# A helical minibinder for a BON domain protein

The target is a BON domain-containing protein from Hyphomicrobiales, possibly a single domain of it.

Target sequence: MVIRFSGSDDASFGRQDHGHEAVGAAVSNALSAAYDIDASAITVSVVGSYVVLSGFVRSPVERQRAEDVAGEIVGENYVRSRLLYPRIS

Starting binder, 90 residues: HLSGEERKKAEEEAERRIFINFAKKLIALLREAYAREDVERLEMGLSWFRQLLPEAQYWKKRSPEARRLVNELERLVKAAEALVAERRAQ

Modelled complex:
Amino acid sequence: MVIRFSGSDDASFGRQDHGHEAVGAAVSNALSAAYDIDASAITVSVVGSYVVLSGFVRSPVERQRAEDVAGEIVGENYVRSRLLYPRIS
Amino acid sequence: HLSGEERKKAEEEAERRIFINFAKKLIALLREAYAREDVERLEMGLSWFRQLLPEAQYWKKRSPEARRLVNELERLVKAAEALVAERRAQ
């Protein structure tokens, strides 16, 4: 059974602070647990109905992995990525 | 619930906080890499600063906290560029 995240009414767009903290923590924990992601420079924020991933990763592959991990928890349509990877040259 | 104007203000505040976090993490990274003379990590940090530059300029004008952090970032970047240039010339 998948745990459903929902607001109890439509008027509560920004009032899901308790749910926001739990969702943010779940995503942050999942990123830290992933063996192929260095999450130490990633910040997880909840903005409106989105989880925003911001910060620094080492490669485009790591960026995609982080986005995938977050999407597994909240749905891919609810992830916004602000992750940067270096372009050395 | 939030009005359209209140939602826009909250979104702008969230974007400001996201940028502040970017700036703080980059400052810490550059300071550590500089102290260790870690040229490769300095180059990574310079790349990240370049990518953040438009947002840095935007928030420098609109947030005293961001202005302070961007000024510090600019000093660290200048020092990092000098060290990288010196080491790559050798």

The site spans target strands bearing V47, V52 and R82, and loops bearing D38, F56 and L84 to R87. Binder helices 1 and 2 face it. Every structure and binding effect here is computed, not measured. Each variant is built on the running best, which changes only when a variant outperforms it.

## Helix 1 and its surroundings

Is it true that E11Y with Y34W would leave binding unaffected?

Result: No, predicted binding rises. Neither helix 1 position has a steady target contact before or after, so contacts do not explain the gain. Both substitutions carry forward.

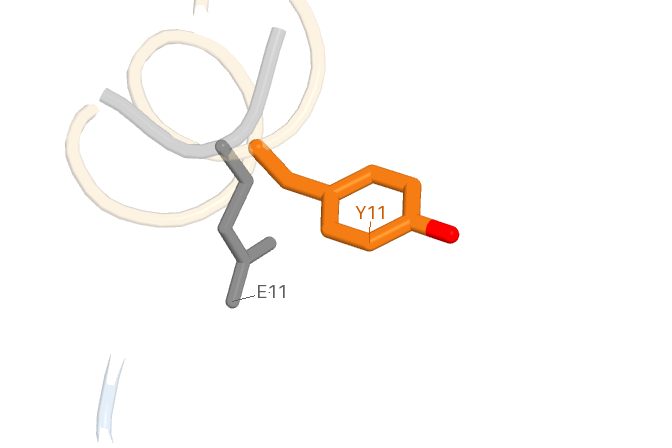
E11Y, with the old side chain gray and the new one orange; target residues, blue in close-ups, are too distant to appear. In every panel, a dashed line is a polar contact in that particular model; the text goes by what most predictions agree on, which may be fewer bonds.

How do F22Y and S47Y affect the binder compared with the running best?

Result: The variant probably underperforms by far. No reliable binding arrangement emerges. Binder F22 had nestled against target S54, G55, F56, R82 and L84, while binder S47 hydrogen-bonded to the target's R87 backbone. A buried hydroxyl at 22 or a bulky ring at 47 may be responsible.

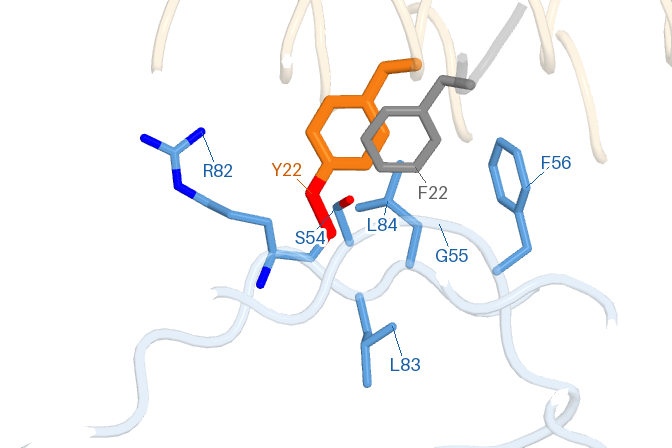
F22Y beside target S54, G55, F56, R82 and L84.

Are I18S, N21H and S47Y expected to enhance or reduce affinity?

Result: They are expected to reduce it greatly. The binder's placement becomes uncertain. Serine removes the nonpolar bulk that binder I18 laid against target V52, whereas binder N21 only grazed target T43. S47Y is again a suspect, but is not isolated.

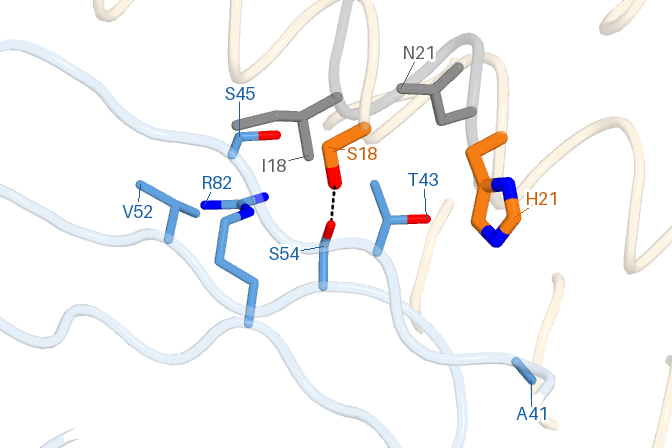
I18S and N21H near target T43, S45 and V52.

Would F22L, L26A and E55Y leave binding unaffected?

Result: No, predicted binding drops sharply. No dependable complex is modelled. Binder F22 and L26 both covered target F56, and binder E55 formed a salt bridge with target R82. Smaller side chains and a lost charge plausibly weaken both patches.

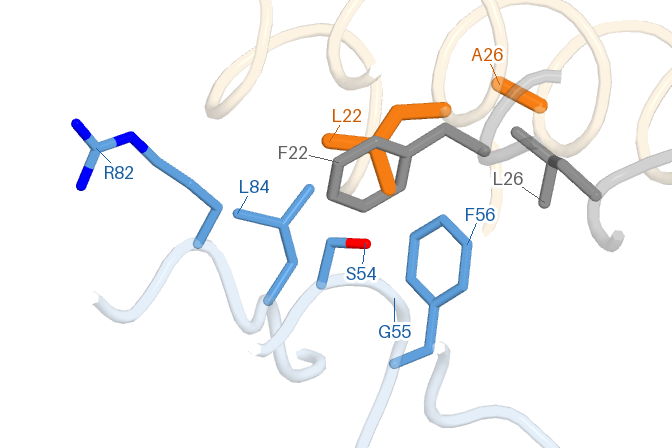
F22L and L26A near target G55, F56 and L84.

How does a variant with F19Q, F22M and A66L compare with the running best?

Result: It probably outperforms it. Binder M22 still lies against target S54, G55, F56 and L84, but not R82, which also loses its salt bridge to binder E55. Binder M44 gains contact with target R58. Flexible methionine may fit better than a rigid ring, though the other substitutions, both off the interface, could contribute. All three carry forward.

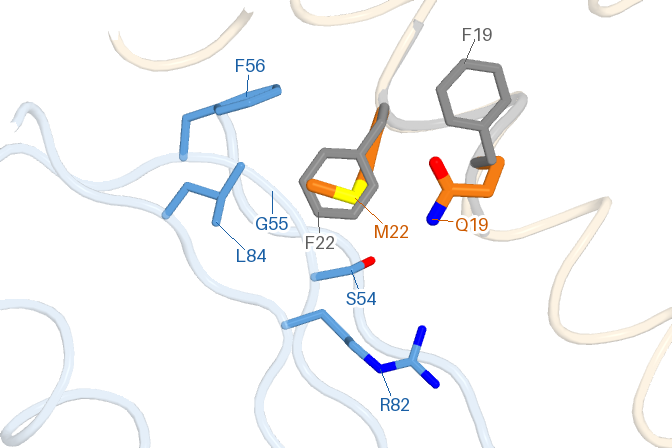
F22M and F19Q, with target S54, G55, F56 and L84.

## Facing the target's loops

Are K25H, S47A and W48I expected to enhance or reduce affinity?

Result: A large reduction is expected. Binder residue 25 switches its hydrogen bond from the target's S40 backbone to T43. Alanine lacks the hydroxyl that bonded target R87, and isoleucine, smaller than tryptophan, no longer reaches target Y85 and P86. The hold on that loop probably loosens.

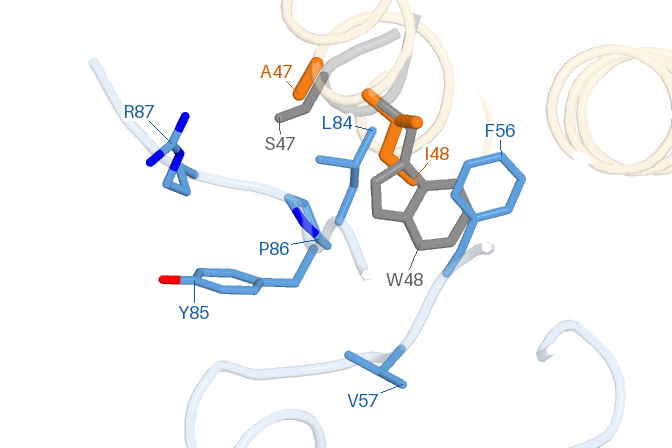
W48I and S47A beside target F56 and L84 to R87.

Is it true that L29K, E37D and A79K would leave binding unaffected?

Result: No, predicted binding rises. Binder L29 touched target F56; lysine instead forms a salt bridge with target D38, hydrogen-bonds to S40 and rests on A41. This polar match likely explains the gain, since binder positions 37 and 79 make no steady contact. Binder L52 eases off target F56 and L84. All three substitutions are kept.

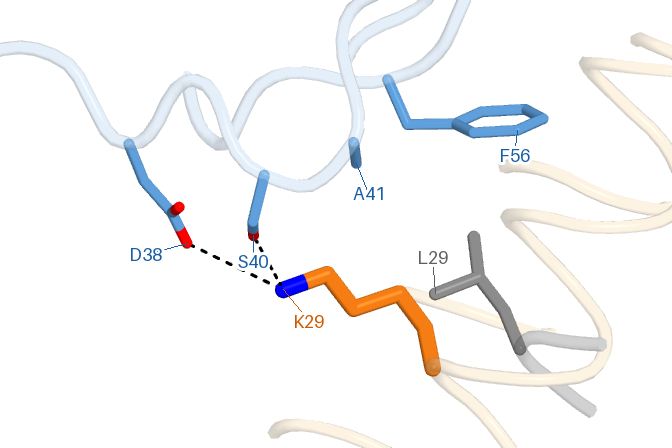
L29K with target D38, S40, A41 and F56.

How do M22H, K25R and Q51M fare against the running best?

Result: The variant probably falls far short. Histidine bonds to the target's G55 backbone but puts a polar ring against F56 and L84. Binder positions 25 and 29 lose hydrogen bonds to target S40, and position 51 loses those to target Y85 and R87. These costs seem to outweigh the new bond.

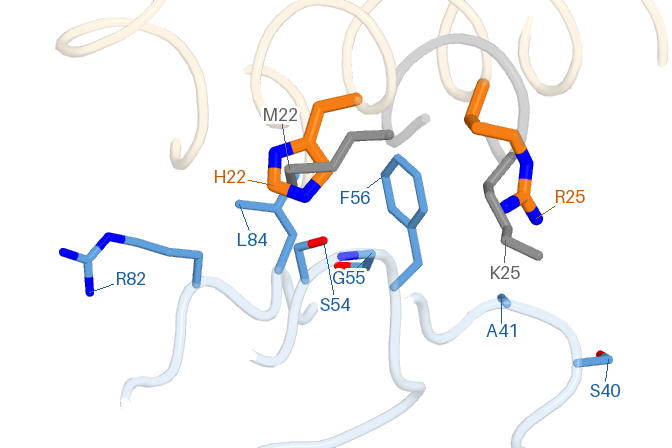
M22H and K25R near target S40, G55, F56 and L84.

Should K25R, L26M and K29G enhance or reduce affinity?

Result: They are expected to reduce it steeply. Arginine shifts its hydrogen bonding from target S40 to A41 and T43, and methionine still meets target F56. Glycine gives up every contact of binder K29 and tends to destabilize helices, making it a likely contributor.

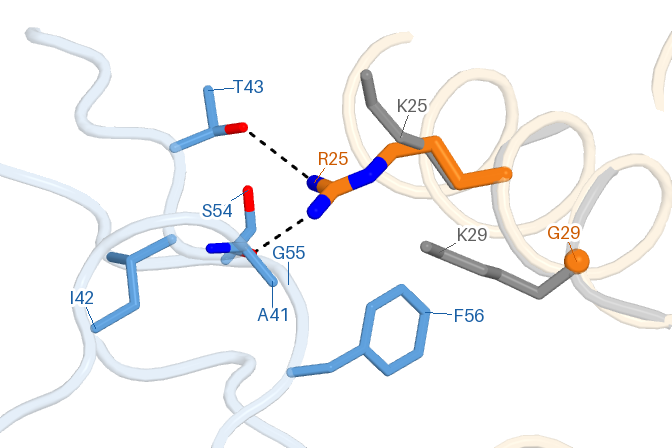
K25R and K29G near target A41, T43 and F56, with the old binder overlaid on the new pose.

Would M44I, Q51R and L52F leave binding unaffected?

Result: Yes, predicted binding is essentially unchanged. Phenylalanine reaches target F56 and L84 more fully, but isoleucine loses target R58 and P86. Arginine keeps the bond to target Y85 while bringing like charge near R87, whose backbone bond to binder S47 disappears. Gains and losses may cancel, and the running best stays.

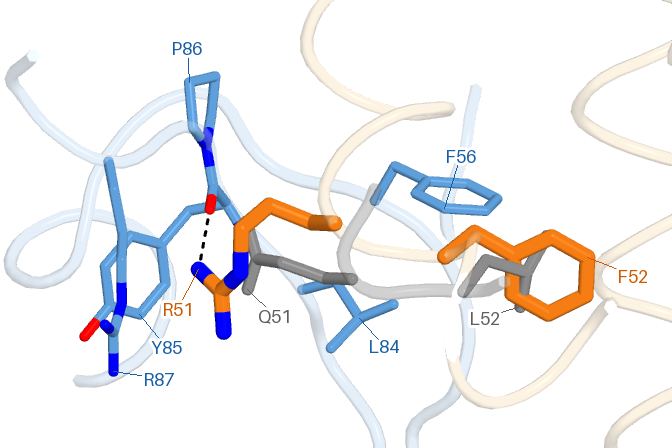
Q51R and L52F beside target F56, L84, Y85 and R87.

## Across the strands and loops

How do A14I and S47V affect the binder relative to the running best?

Result: It probably performs far worse. Binder position 14 still meets target V47. The new valine touches target P86 but cannot make serine's hydrogen bond to R87. That bond also vanishes in the previous, neutral variant, so crowding by either branched side chain may matter too.

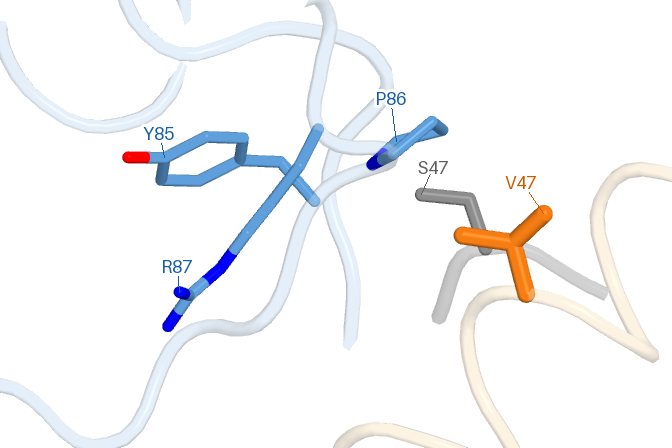
S47V beside target Y85, P86 and R87.

Are E15A, L26I and R50Q expected to enhance or reduce affinity?

Result: They are expected to reduce it greatly. Alanine removes a salt bridge to target R82, and glutamine loses only glancing contacts with target R87 and S89. Isoleucine stays on target F56, but binder K25 leaves target S40 and A41, suggesting that helix 1 shifts.

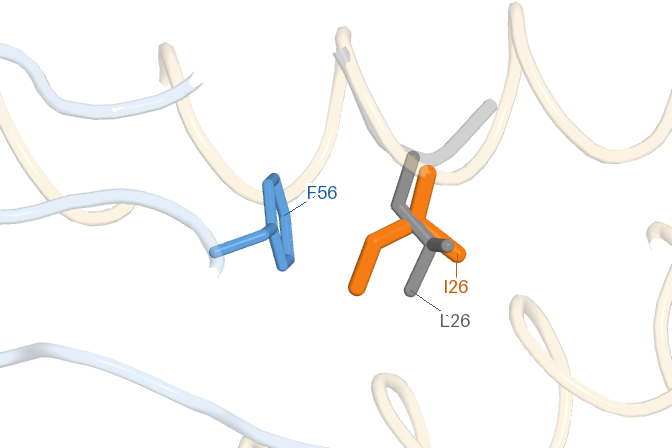
L26I against target F56, with the old binder overlaid on the new pose.

Is it true that I18L, N21M and M44K would leave binding unaffected?

Result: No, predicted binding falls sharply. The binder cannot be placed reliably. Its I18 and N21 only brushed the target's strands, while its M44 lay against target R58 and P86. Lysine there may repel R58, though its effect cannot be separated from the others.

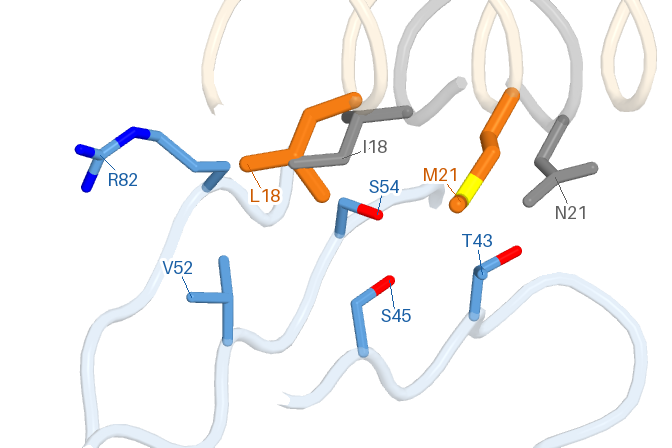
I18L and N21M near target T43, S45 and V52.

How does a variant with Y11Q, R50Q and L52E compare with the running best?

Result: It probably underperforms by a wide margin. Binder positions 11 and 50 have little or no contact to lose. Glutamate presses on target L84, which leucine only skimmed, and shielding a charge from water beside that nonpolar residue is plausibly costly.

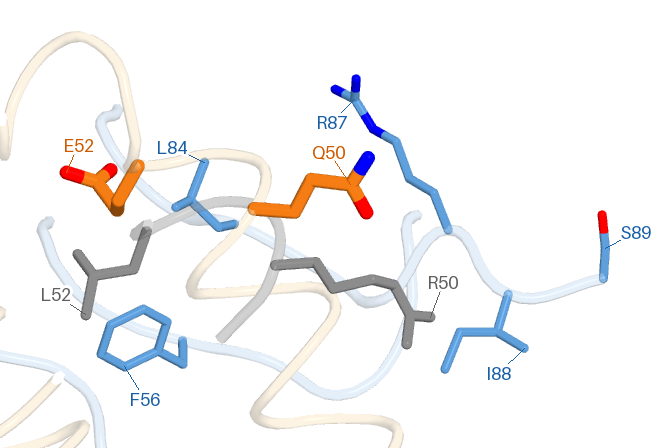
L52E and R50Q near target F56, L84, R87 and S89.

Should L26Y and R50M enhance or reduce affinity?

Result: A large reduction is expected. No convincing complex emerges. Binder L26 sat against target F56, where a larger tyrosine may not fit, while binder R50 made only marginal contact.

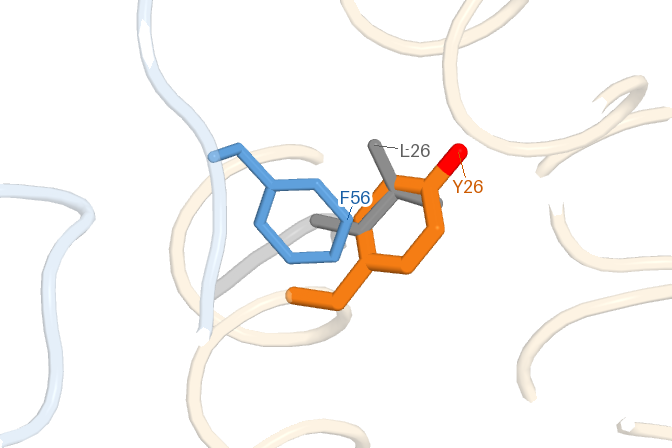
L26Y beside target F56.

## Helix 2 and the neighboring face of helix 1

Would R41L, Y58E and L83R leave binding unaffected?

Result: No, predicted binding rises. Binder R41 sat near target R58, so neutral leucine, which makes no steady contact, probably relieves repulsion. Binder positions 58 and 83 remain off the interface. Binder I18 gains target S45, and target L84 gains binder L52 while losing binder M22. All three substitutions carry forward.

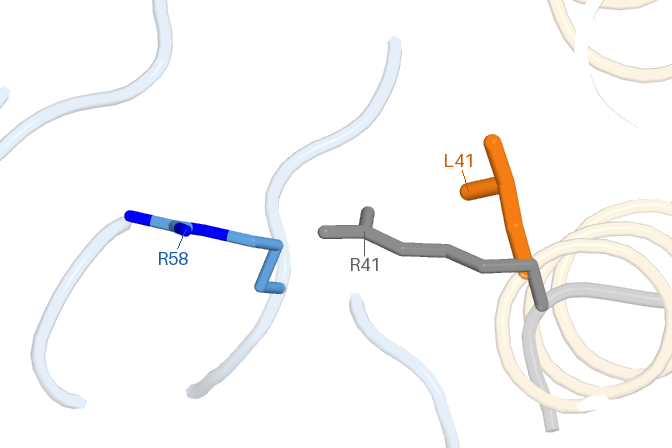
R41L near target R58.

How do W48Y, L52M and E55Y fare against the running best?

Result: The variant probably underperforms. Binder Y48 preserves most of tryptophan's contacts, including a hydrogen bond to the target's V57 backbone, and methionine adds target F56. However, binder E55's salt bridge to target R82, present again in the running best, is lost, as are binder K29's links to target D38 and S40. These polar losses may explain the decline.

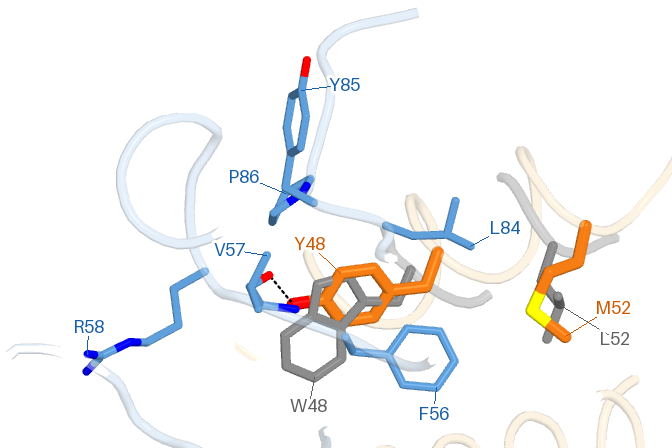
W48Y and L52M near target F56, V57, L84 and P86.

Are I18V, K29Q and S47D expected to enhance or reduce affinity?

Result: They are expected to reduce it greatly. The shorter valine loses target V52, and glutamine keeps target A41 but loses D38 and S40. Aspartate retains serine's contacts with target P86 and R87, so the contact changes point toward helix 1.

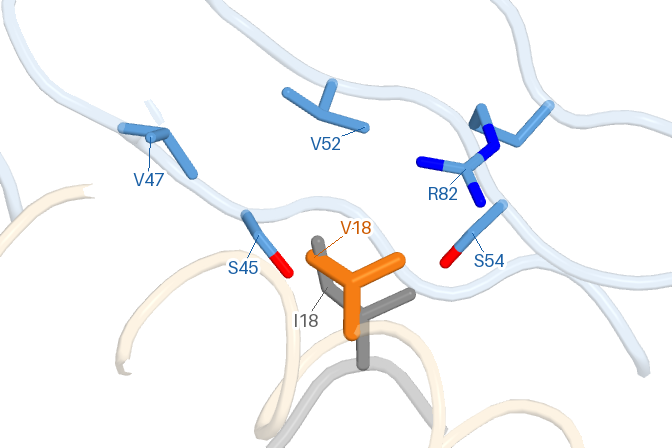
I18V near target S45, V52 and S54.

Is it true that A14V, L26A and K29R would leave binding unaffected?

Result: No, predicted binding drops steeply. The binder has no trustworthy placement. Alanine may uncover target F56, valine may crowd target V47, and arginine may not reproduce lysine's fit at target D38 and S40.

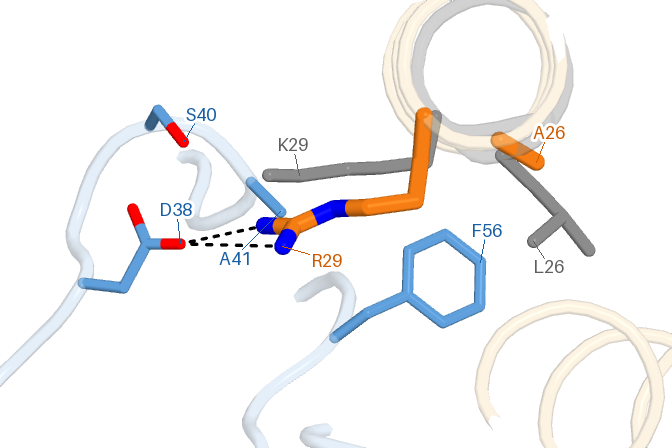
K29R and L26A near target D38, S40, A41 and F56.

## The whole interface

The overall best design carries E11Y, F19Q, F22M, L29K, Y34W, E37D, R41L, Y58E, A66L, A79K and L83R. It is predicted to bind far better than the start, through a confidently modelled interface.

Final sequence: HLSGEERKKAYEEAERRIQINMAKKLIAKLREAWARDDVELLEMGLSWFRQLLPEAQEWKKRSPELRRLVNELERLVKKAEARVAERRAQ

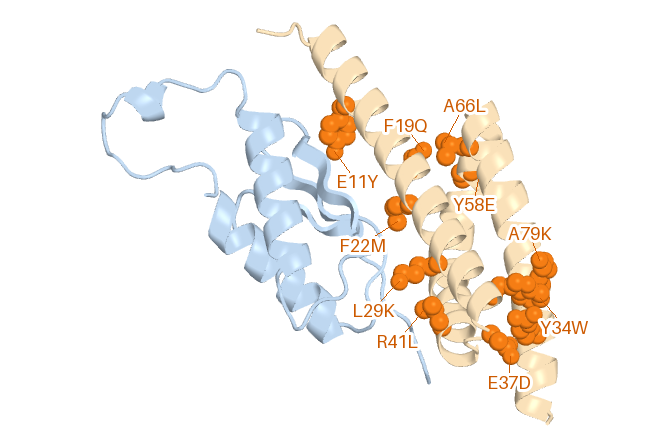
The final complex, with the target pale blue, the binder pale orange and substituted side chains as orange spheres.

Because substitutions come in groups, preferences at single positions are inferences. The predictions favor a nonpolar center over target F56 and L84, built from binder M22, L26, a large aromatic W48 and a hydrophobic residue at 52. On the strands, they favor the binder's small A14 against target V47, which binder Y11 also touches in the final model, and binder I18 against target V52.

Around this center, they favor complementary polar groups: binder K29 at target D38 and S40, binder K25 at the target's S40 backbone, and binder E15 and E55 at target R82. Binder S47 and Q51 supply hydrogen bonds to the target's Y85 to R87 loop, and binder M44 offers an uncharged surface to target R58 and P86.

The predictions disfavor positive charge near target R58, charged or polar groups in the nonpolar center, shorter side chains at binder 18 and 26, and bulky rings at binder 26 and 47.